# Editing a minibinder against a cupin type-2 domain-containing protein

The target is a bacterial cupin type-2 domain-containing protein.

Target sequence: MNGLTNLFAEIPAEPPEELLQTLLHAPGVRIERIVSFGHASPEGFWYDQETAEWVLLLTGGARLRFEGEEPIDLRSGAFVNIPAHTRHRVEWTDPSQPTVWLAIHYDST

Starting binder sequence: GEEDERRIKEKIRAYINSLGVKNESVVNVLLKLSLRLGYDGPEDFERFIQDPKFIPELKRLSRR

All structures and binding effects described here are computed, not measured.

## N23H, E57A, R63M and R64P

The variant with N23H, E57A, R63M and R64P is predicted to bind worse than the starting design, which remains the parent sequence. In the parent, binder N23 hydrogen-bonds to the backbone of target W46, binder R63 forms a salt bridge with target E17, and binder R64 rests against target I34 and Y47. Binder E57 only grazes target P42. Methionine cannot form a salt bridge, which may matter, but the variant has no reliable placement on the target, so its contacts are unknown.

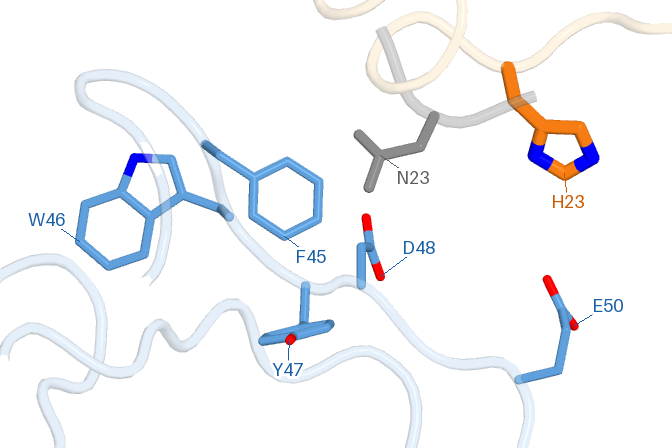
N23H overlaid on the parent's pose near target F45, W46 and D48, with the old side chain gray, the new one orange and target residues blue. The close-ups each come from a single predicted structure, whose polar contacts are dashed; the text goes by what most predictions agree on, which may be fewer bonds.

## N23E, V26R, V29M and R64M

With N23E, V26R, V29M and R64M, predicted affinity falls, and the edits are dropped. In the parent, V26 and V29 in the binder's second helix both lie against target F45. An arginine at 26 would put a charge beside this aromatic ring, a plausible cost. However, the new binding position is uncertain, and the four effects cannot be separated.

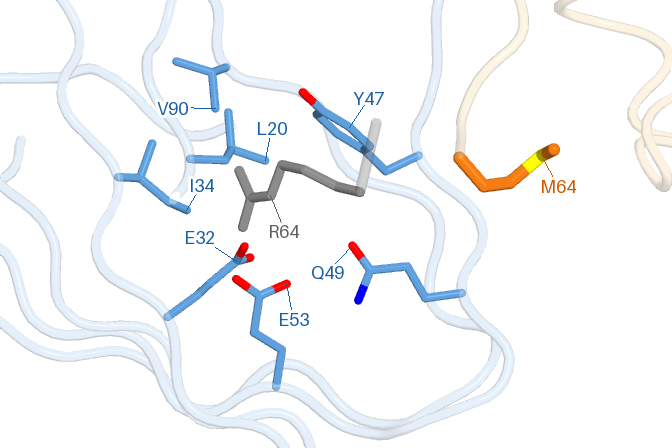
R64M superimposed on the parent complex, with target L20, I34 and Y47.

## R64I

On its own, R64I has a negative predicted effect. The binder's last residue contacts target I34 and Y47 in the parent. Isoleucine is hydrophobic, but it is shorter than arginine and uncharged, so lost reach or lost charge may be responsible. The model cannot place the variant firmly, and R64 stays.

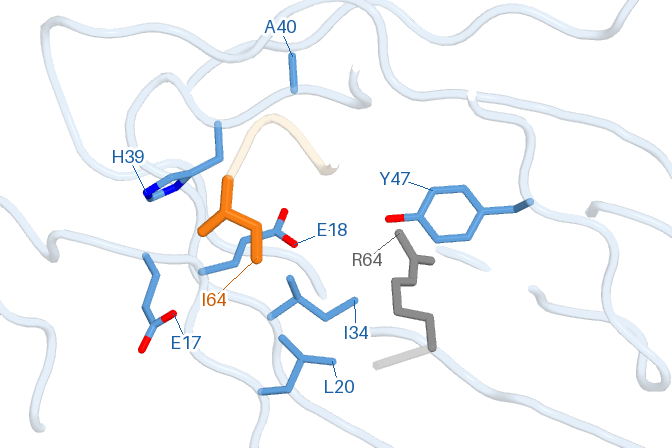
R64I shown in the parent's pose, with target E17, L20, I34 and Y47.

## N23S, S25T and R64E

Combining N23S, S25T and R64E is predicted to destabilize the complex, so the parent sequence is kept. Binder N23 and S25 both hydrogen-bond to the backbone of target W46 in the parent. Such bonds depend on distance and angle, which a shorter or branched side chain could upset, and R64E also reverses a charge. The modelled complex is too uncertain to test either explanation.

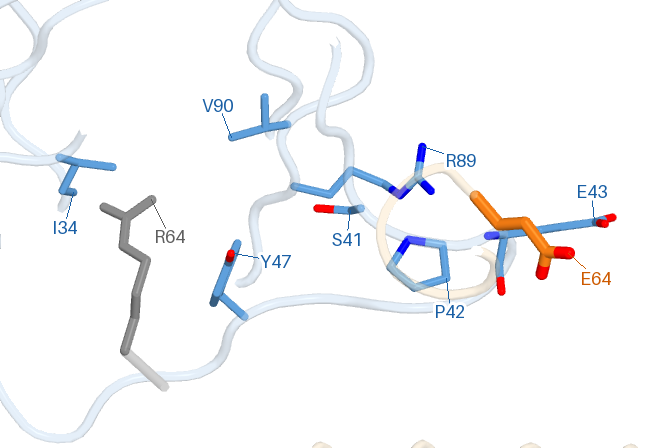
R64E overlaid on the parent complex, with target I34, P42 and Y47.

## R6E

The single edit R6E makes the design less likely to bind, by the model, and is not kept. R6 sits in the binder's first helix and has no lasting contact with the target, yet the variant lacks a well-defined binding position. The contacts do not explain this. One possibility is that the acidic target disfavors a more negative binder.

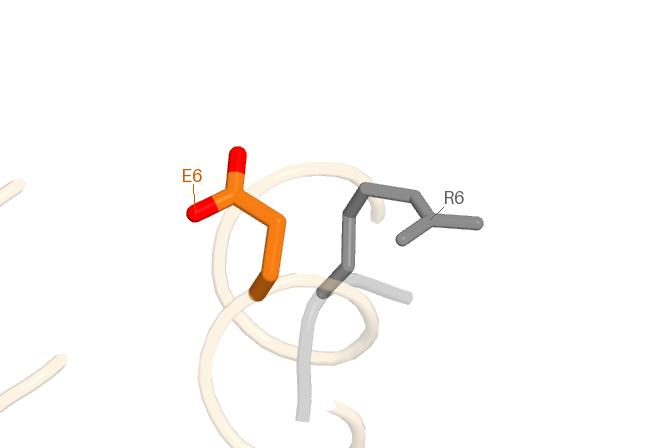
R6E in the parent's pose, with no target residue near enough to draw.

## K11Y, I12L, N17E and N28E

Together, K11Y, I12L, N17E and N28E lower predicted affinity and are set aside. The first three lie in the binder's first helix and the last in its second. None of the original residues steadily touches the target, and the variant cannot be placed reliably. Added negative charge or altered helix packing could contribute, but the contacts offer no explanation.

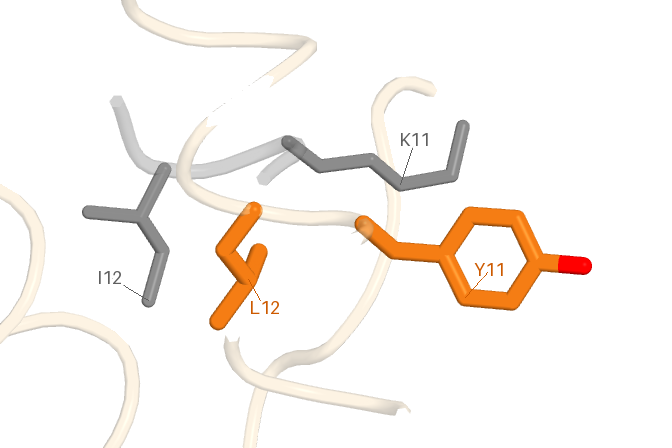
K11Y and I12L superimposed on the parent's pose, with no target residue in range.

## N23F, V26I, E57W and R64F

For N23F, V26I, E57W and R64F, the predicted effect is negative, and the parent sequence stands. Three polar binder residues become aromatic. Phenylalanine has no side-chain group to replace asparagine in a hydrogen bond to target W46, and the rings may fit poorly, though the new contacts are unresolved. More hydrophobic surface does not automatically improve predicted binding.

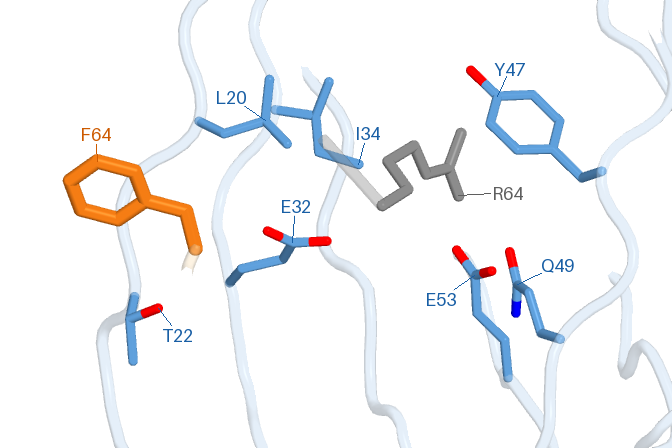
R64F laid over the parent complex, with target L20, E32, I34 and Y47.

## N23Y

N23Y alone is predicted to bind worse, so asparagine stays. In the parent, this binder loop residue hydrogen-bonds to the backbone of target W46, while the variant has no dependable pose. Tyrosine carries its polar group at the far end of a rigid ring, probably too far out to make the same bond.

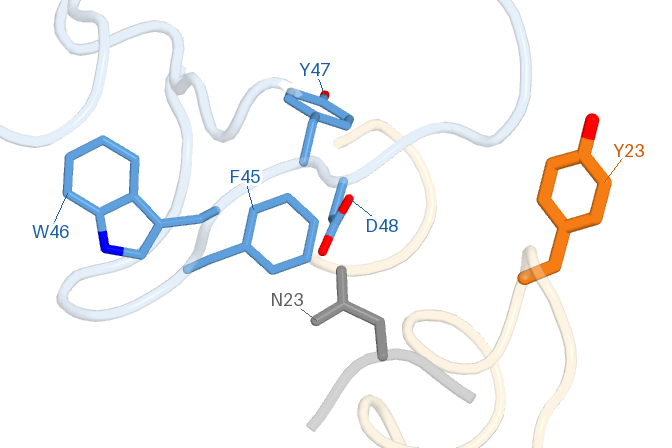
N23Y in the parent's pose, beside target F45, W46, Y47 and D48.

## S18E, S25A, L31F and S34F

When S18E, S25A, L31F and S34F are introduced, predicted affinity falls, and the variant is discarded. Of these binder positions, only S25 engages the target in the parent, touching F45 and hydrogen-bonding to the W46 backbone. Losing its hydroxyl is a reasonable suspect, but the edit is not isolated and the variant's placement is uncertain.

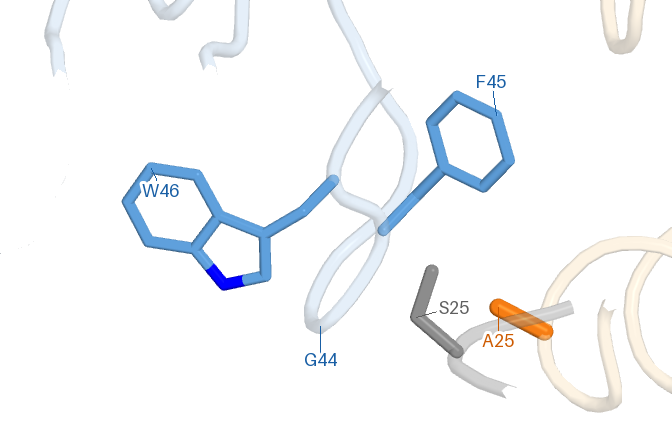
S25A with target G44, F45 and W46.

## R64Y

R64Y is predicted to destabilize the complex and is not carried forward. Tyrosine could in principle lie against target I34 and Y47 as the arginine does, but the model settles on no clear arrangement. Together with R64I, this suggests that bulk alone cannot replace a flexible, positively charged side chain at the binder's end.

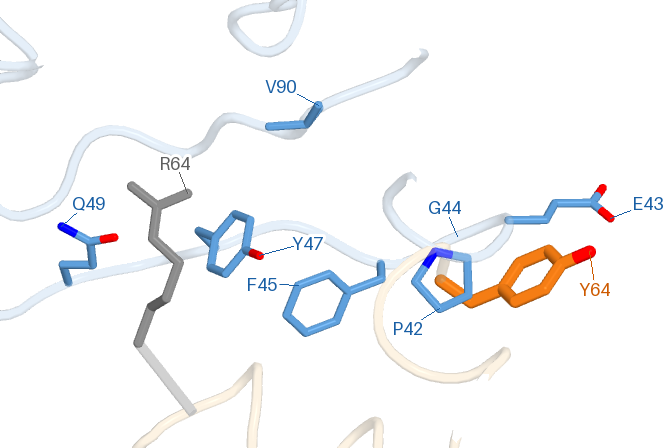
R64Y overlaid on the parent's pose, with target P42, F45 and Y47.

## Y15E, S25A, P56R and L58F

The variant carrying Y15E, S25A, P56R and L58F is less likely to bind, by the model, and the parent sequence is unchanged. Binder S25 again loses the hydroxyl available to the backbone of target W46. The other three positions make no steady target contact in the parent, though they could influence the binder's fold. Without a trustworthy pose, the cause remains open.

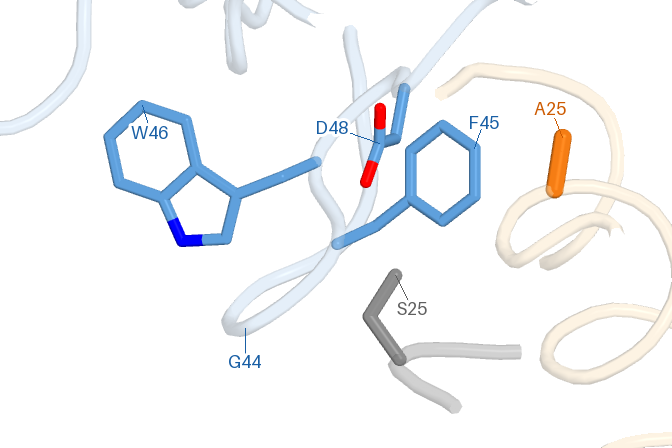
S25A superimposed on the parent complex, with target G44, F45, W46 and D48.

## R36K

With R36K, predicted affinity rises sharply, and this variant becomes the parent sequence. Neither arginine nor lysine at this position in the binder's second helix holds a contact with the target, but the binder's pose shifts.

Binder R60 now lies against target L20, and binder R63 gains a salt bridge with target E32 and a backbone hydrogen bond with target R30. In exchange, R63 leaves target L20 and binder L61 loses its contact with target P42. The new polar pairings may account for the gain, although the contacts do not show why such a conservative edit moves the binder.

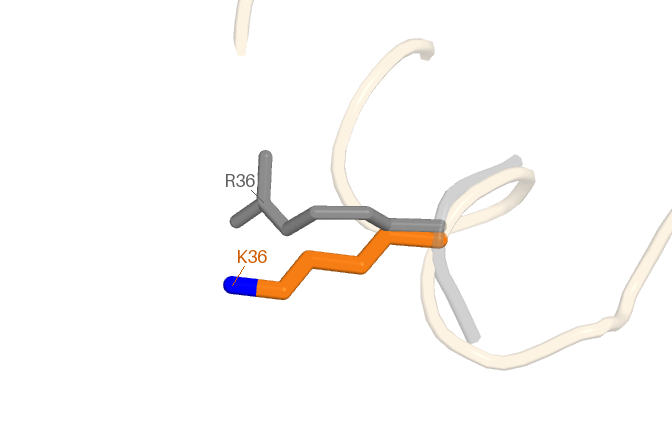
R36K with the two binders superimposed and no target residue close enough to draw.

## V26L, L31F and E43D

Adding V26L, L31F and E43D has a positive predicted effect, and all three join K36 in the parent sequence. Binder L26 contacts target F45 as the valine did, and nearby binder V29 picks up a contact with target P42. Binder positions 31 and 43 have no steady target contact before or after. A closer fit between the second helix and this target loop is plausible, but no single edit can take the credit.

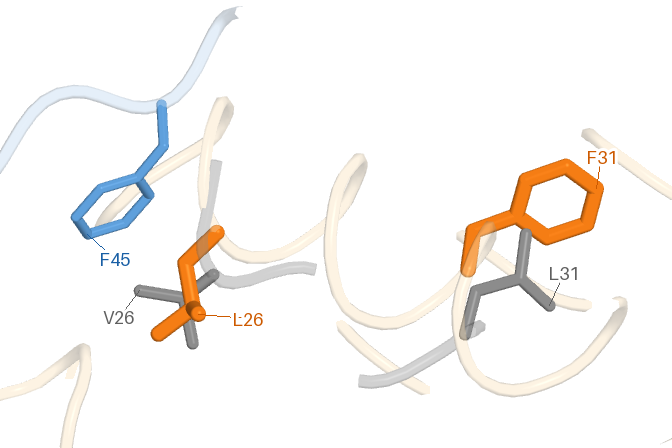
V26L and L31F with target F45.

## R6E, V21N, K32A and I55K

The combination of R6E, V21N, K32A and I55K is predicted to bind far worse and is dropped. Binder K32 loses a glancing contact with target E43, and the other three positions stay off the interface in both designs. That small change hardly explains so large a fall. Replacing two hydrophobic residues with polar ones might disturb the binder's own packing, and R6E is already unfavorable by itself in the starting design.

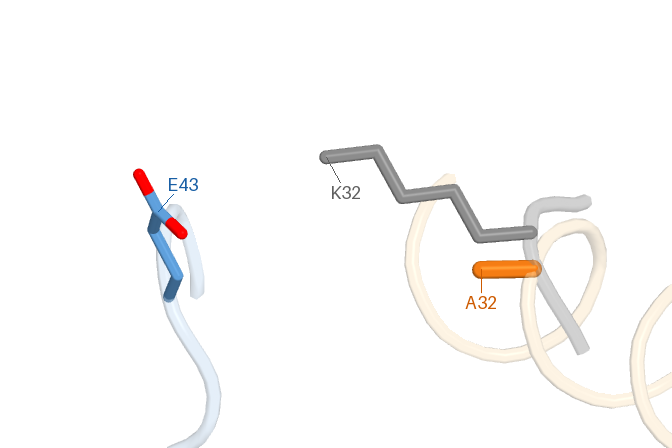
K32A with target E43.

## I16A, L26V, D43E and L61W

Together, I16A, L26V, D43E and L61W are predicted to stabilize the complex, giving a new parent sequence. Binder positions 26 and 43 return to their starting residues, with V26 still against target F45. Positions 16 and 43 make no steady target contact.

In the binder's fourth helix, L61 touches target P42 and F45, whereas W61 also reaches target Y47. The broad indole ring probably suits this patch of proline and aromatic rings, though the edit is not tested alone. Elsewhere, binder N23 gains contact with target D48, and binder R60 meets target E17 and hydrogen-bonds to the backbone of target E18. Binder V29 loses its contact with target P42.

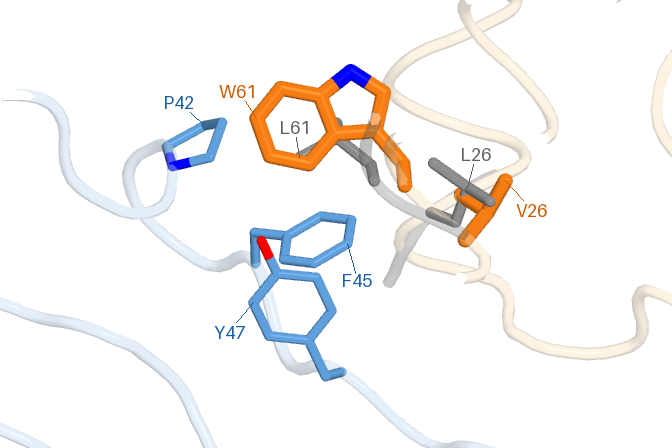
L61W and L26V with target P42, F45 and Y47.

## S25N, V26L and S62H

With S25N, V26L and S62H, predicted affinity falls steeply, and none is retained. In the parent, binder S25 and V26 both touch target F45, S25 bonds to the backbone of target W46, and binder S62 just brushes target Q49. The variant has no reliable pose. Since L26 is tolerated in an earlier parent sequence, the larger residues at 25 and 62 seem the likelier causes.

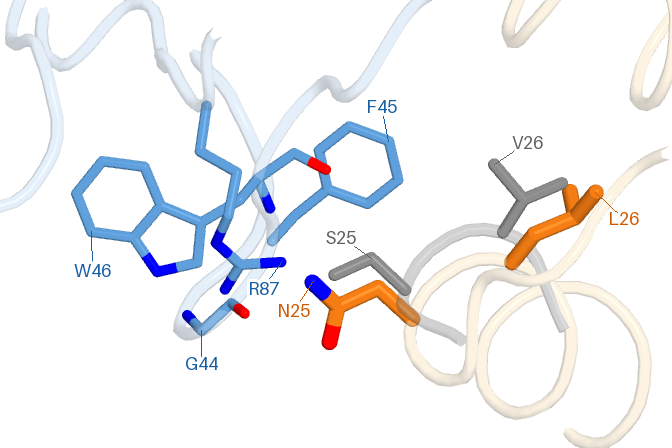
S25N and V26L laid over the parent's pose, with target G44, F45 and W46.

## S25Y, S62Y and R64E

S25Y, S62Y and R64E have a strongly negative predicted effect, so the parent sequence stays. Two binder serines become tyrosines, which may crowd target F45 and Q49. Binder R64 only skims target R30 in this parent, but glutamate would add negative charge facing an acidic target. Both explanations are tentative, because the variant cannot be positioned with confidence.

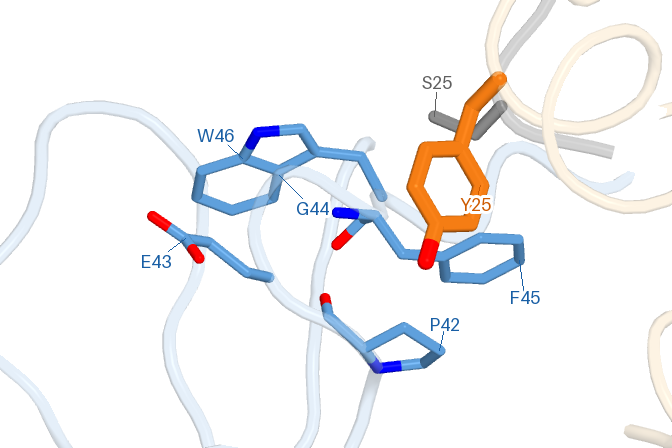
S25Y overlaid on the parent complex, with target P42, G44, F45 and W46.

## V29R, E57P and R63H

The variant with V29R, E57P and R63H is far less likely to bind, by the model, and is set aside. In the parent, binder R63 forms salt bridges with target E32 and E53, hydrogen-bonds to target Q49, and lies against target Y47 and H105. Histidine is shorter and mostly neutral, so it is unlikely to sustain this network.

V29R also puts a charge where valine meets target F45. E57P removes a negative charge close to target E17, but proline may distort the binder's fourth helix. The new pose is uncertain, and any of the three edits could contribute.

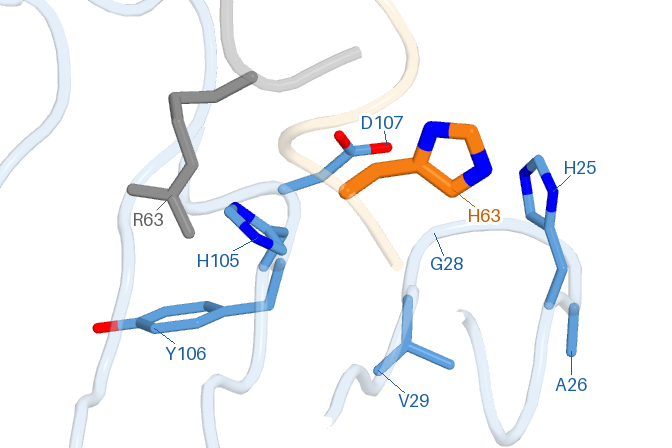
R63H superimposed on the parent's pose, with target H25, H105 and Y106.

## The best design and what the predictions favor

Best-ranked sequence: GEEDERRIKEKIRAYANSLGVKNESVVNVLFKLSLKLGYDGPEDFERFIQDPKFIPELKRWSRR

This design differs from the start by I16A, L31F, R36K and L61W. It is predicted to bind far better, and its interface is modelled with confidence. Of the four edits, only R36K is tested alone.

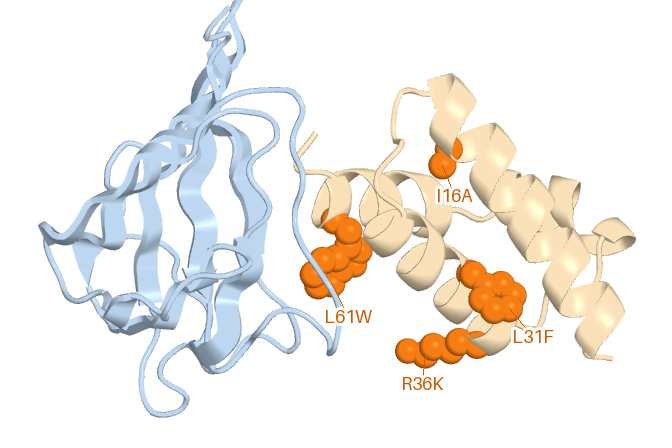
The whole final complex, with the target pale blue, the binder pale orange and side chains that differ from the start as orange spheres.

The predictions favor a binder that covers the target loop from P42 to Y47 with hydrophobic side chains. Binder positions 26 and 29 present aliphatic residues to target F45, with either valine or leucine tolerated at 26. Tryptophan at binder position 61 spans target P42, F45 and Y47. Beside them, the small polar binder residues N23 and S25 hydrogen-bond to the backbone of target W46.

They also favor long, positively charged side chains near the binder's C-terminus, where R60 pairs with target E17 and R63 with target E32 and E53. Lysine is preferred to arginine at binder position 36, for reasons the contacts leave unexplained.

The predictions argue against tyrosine at binder position 23, isoleucine or tyrosine at 64, and glutamate at 6, each tested singly in the starting design. With less certainty, since these edits come in groups, they also argue against replacing binder S25 or R63, enlarging S62, or placing a charge at 26 or 29.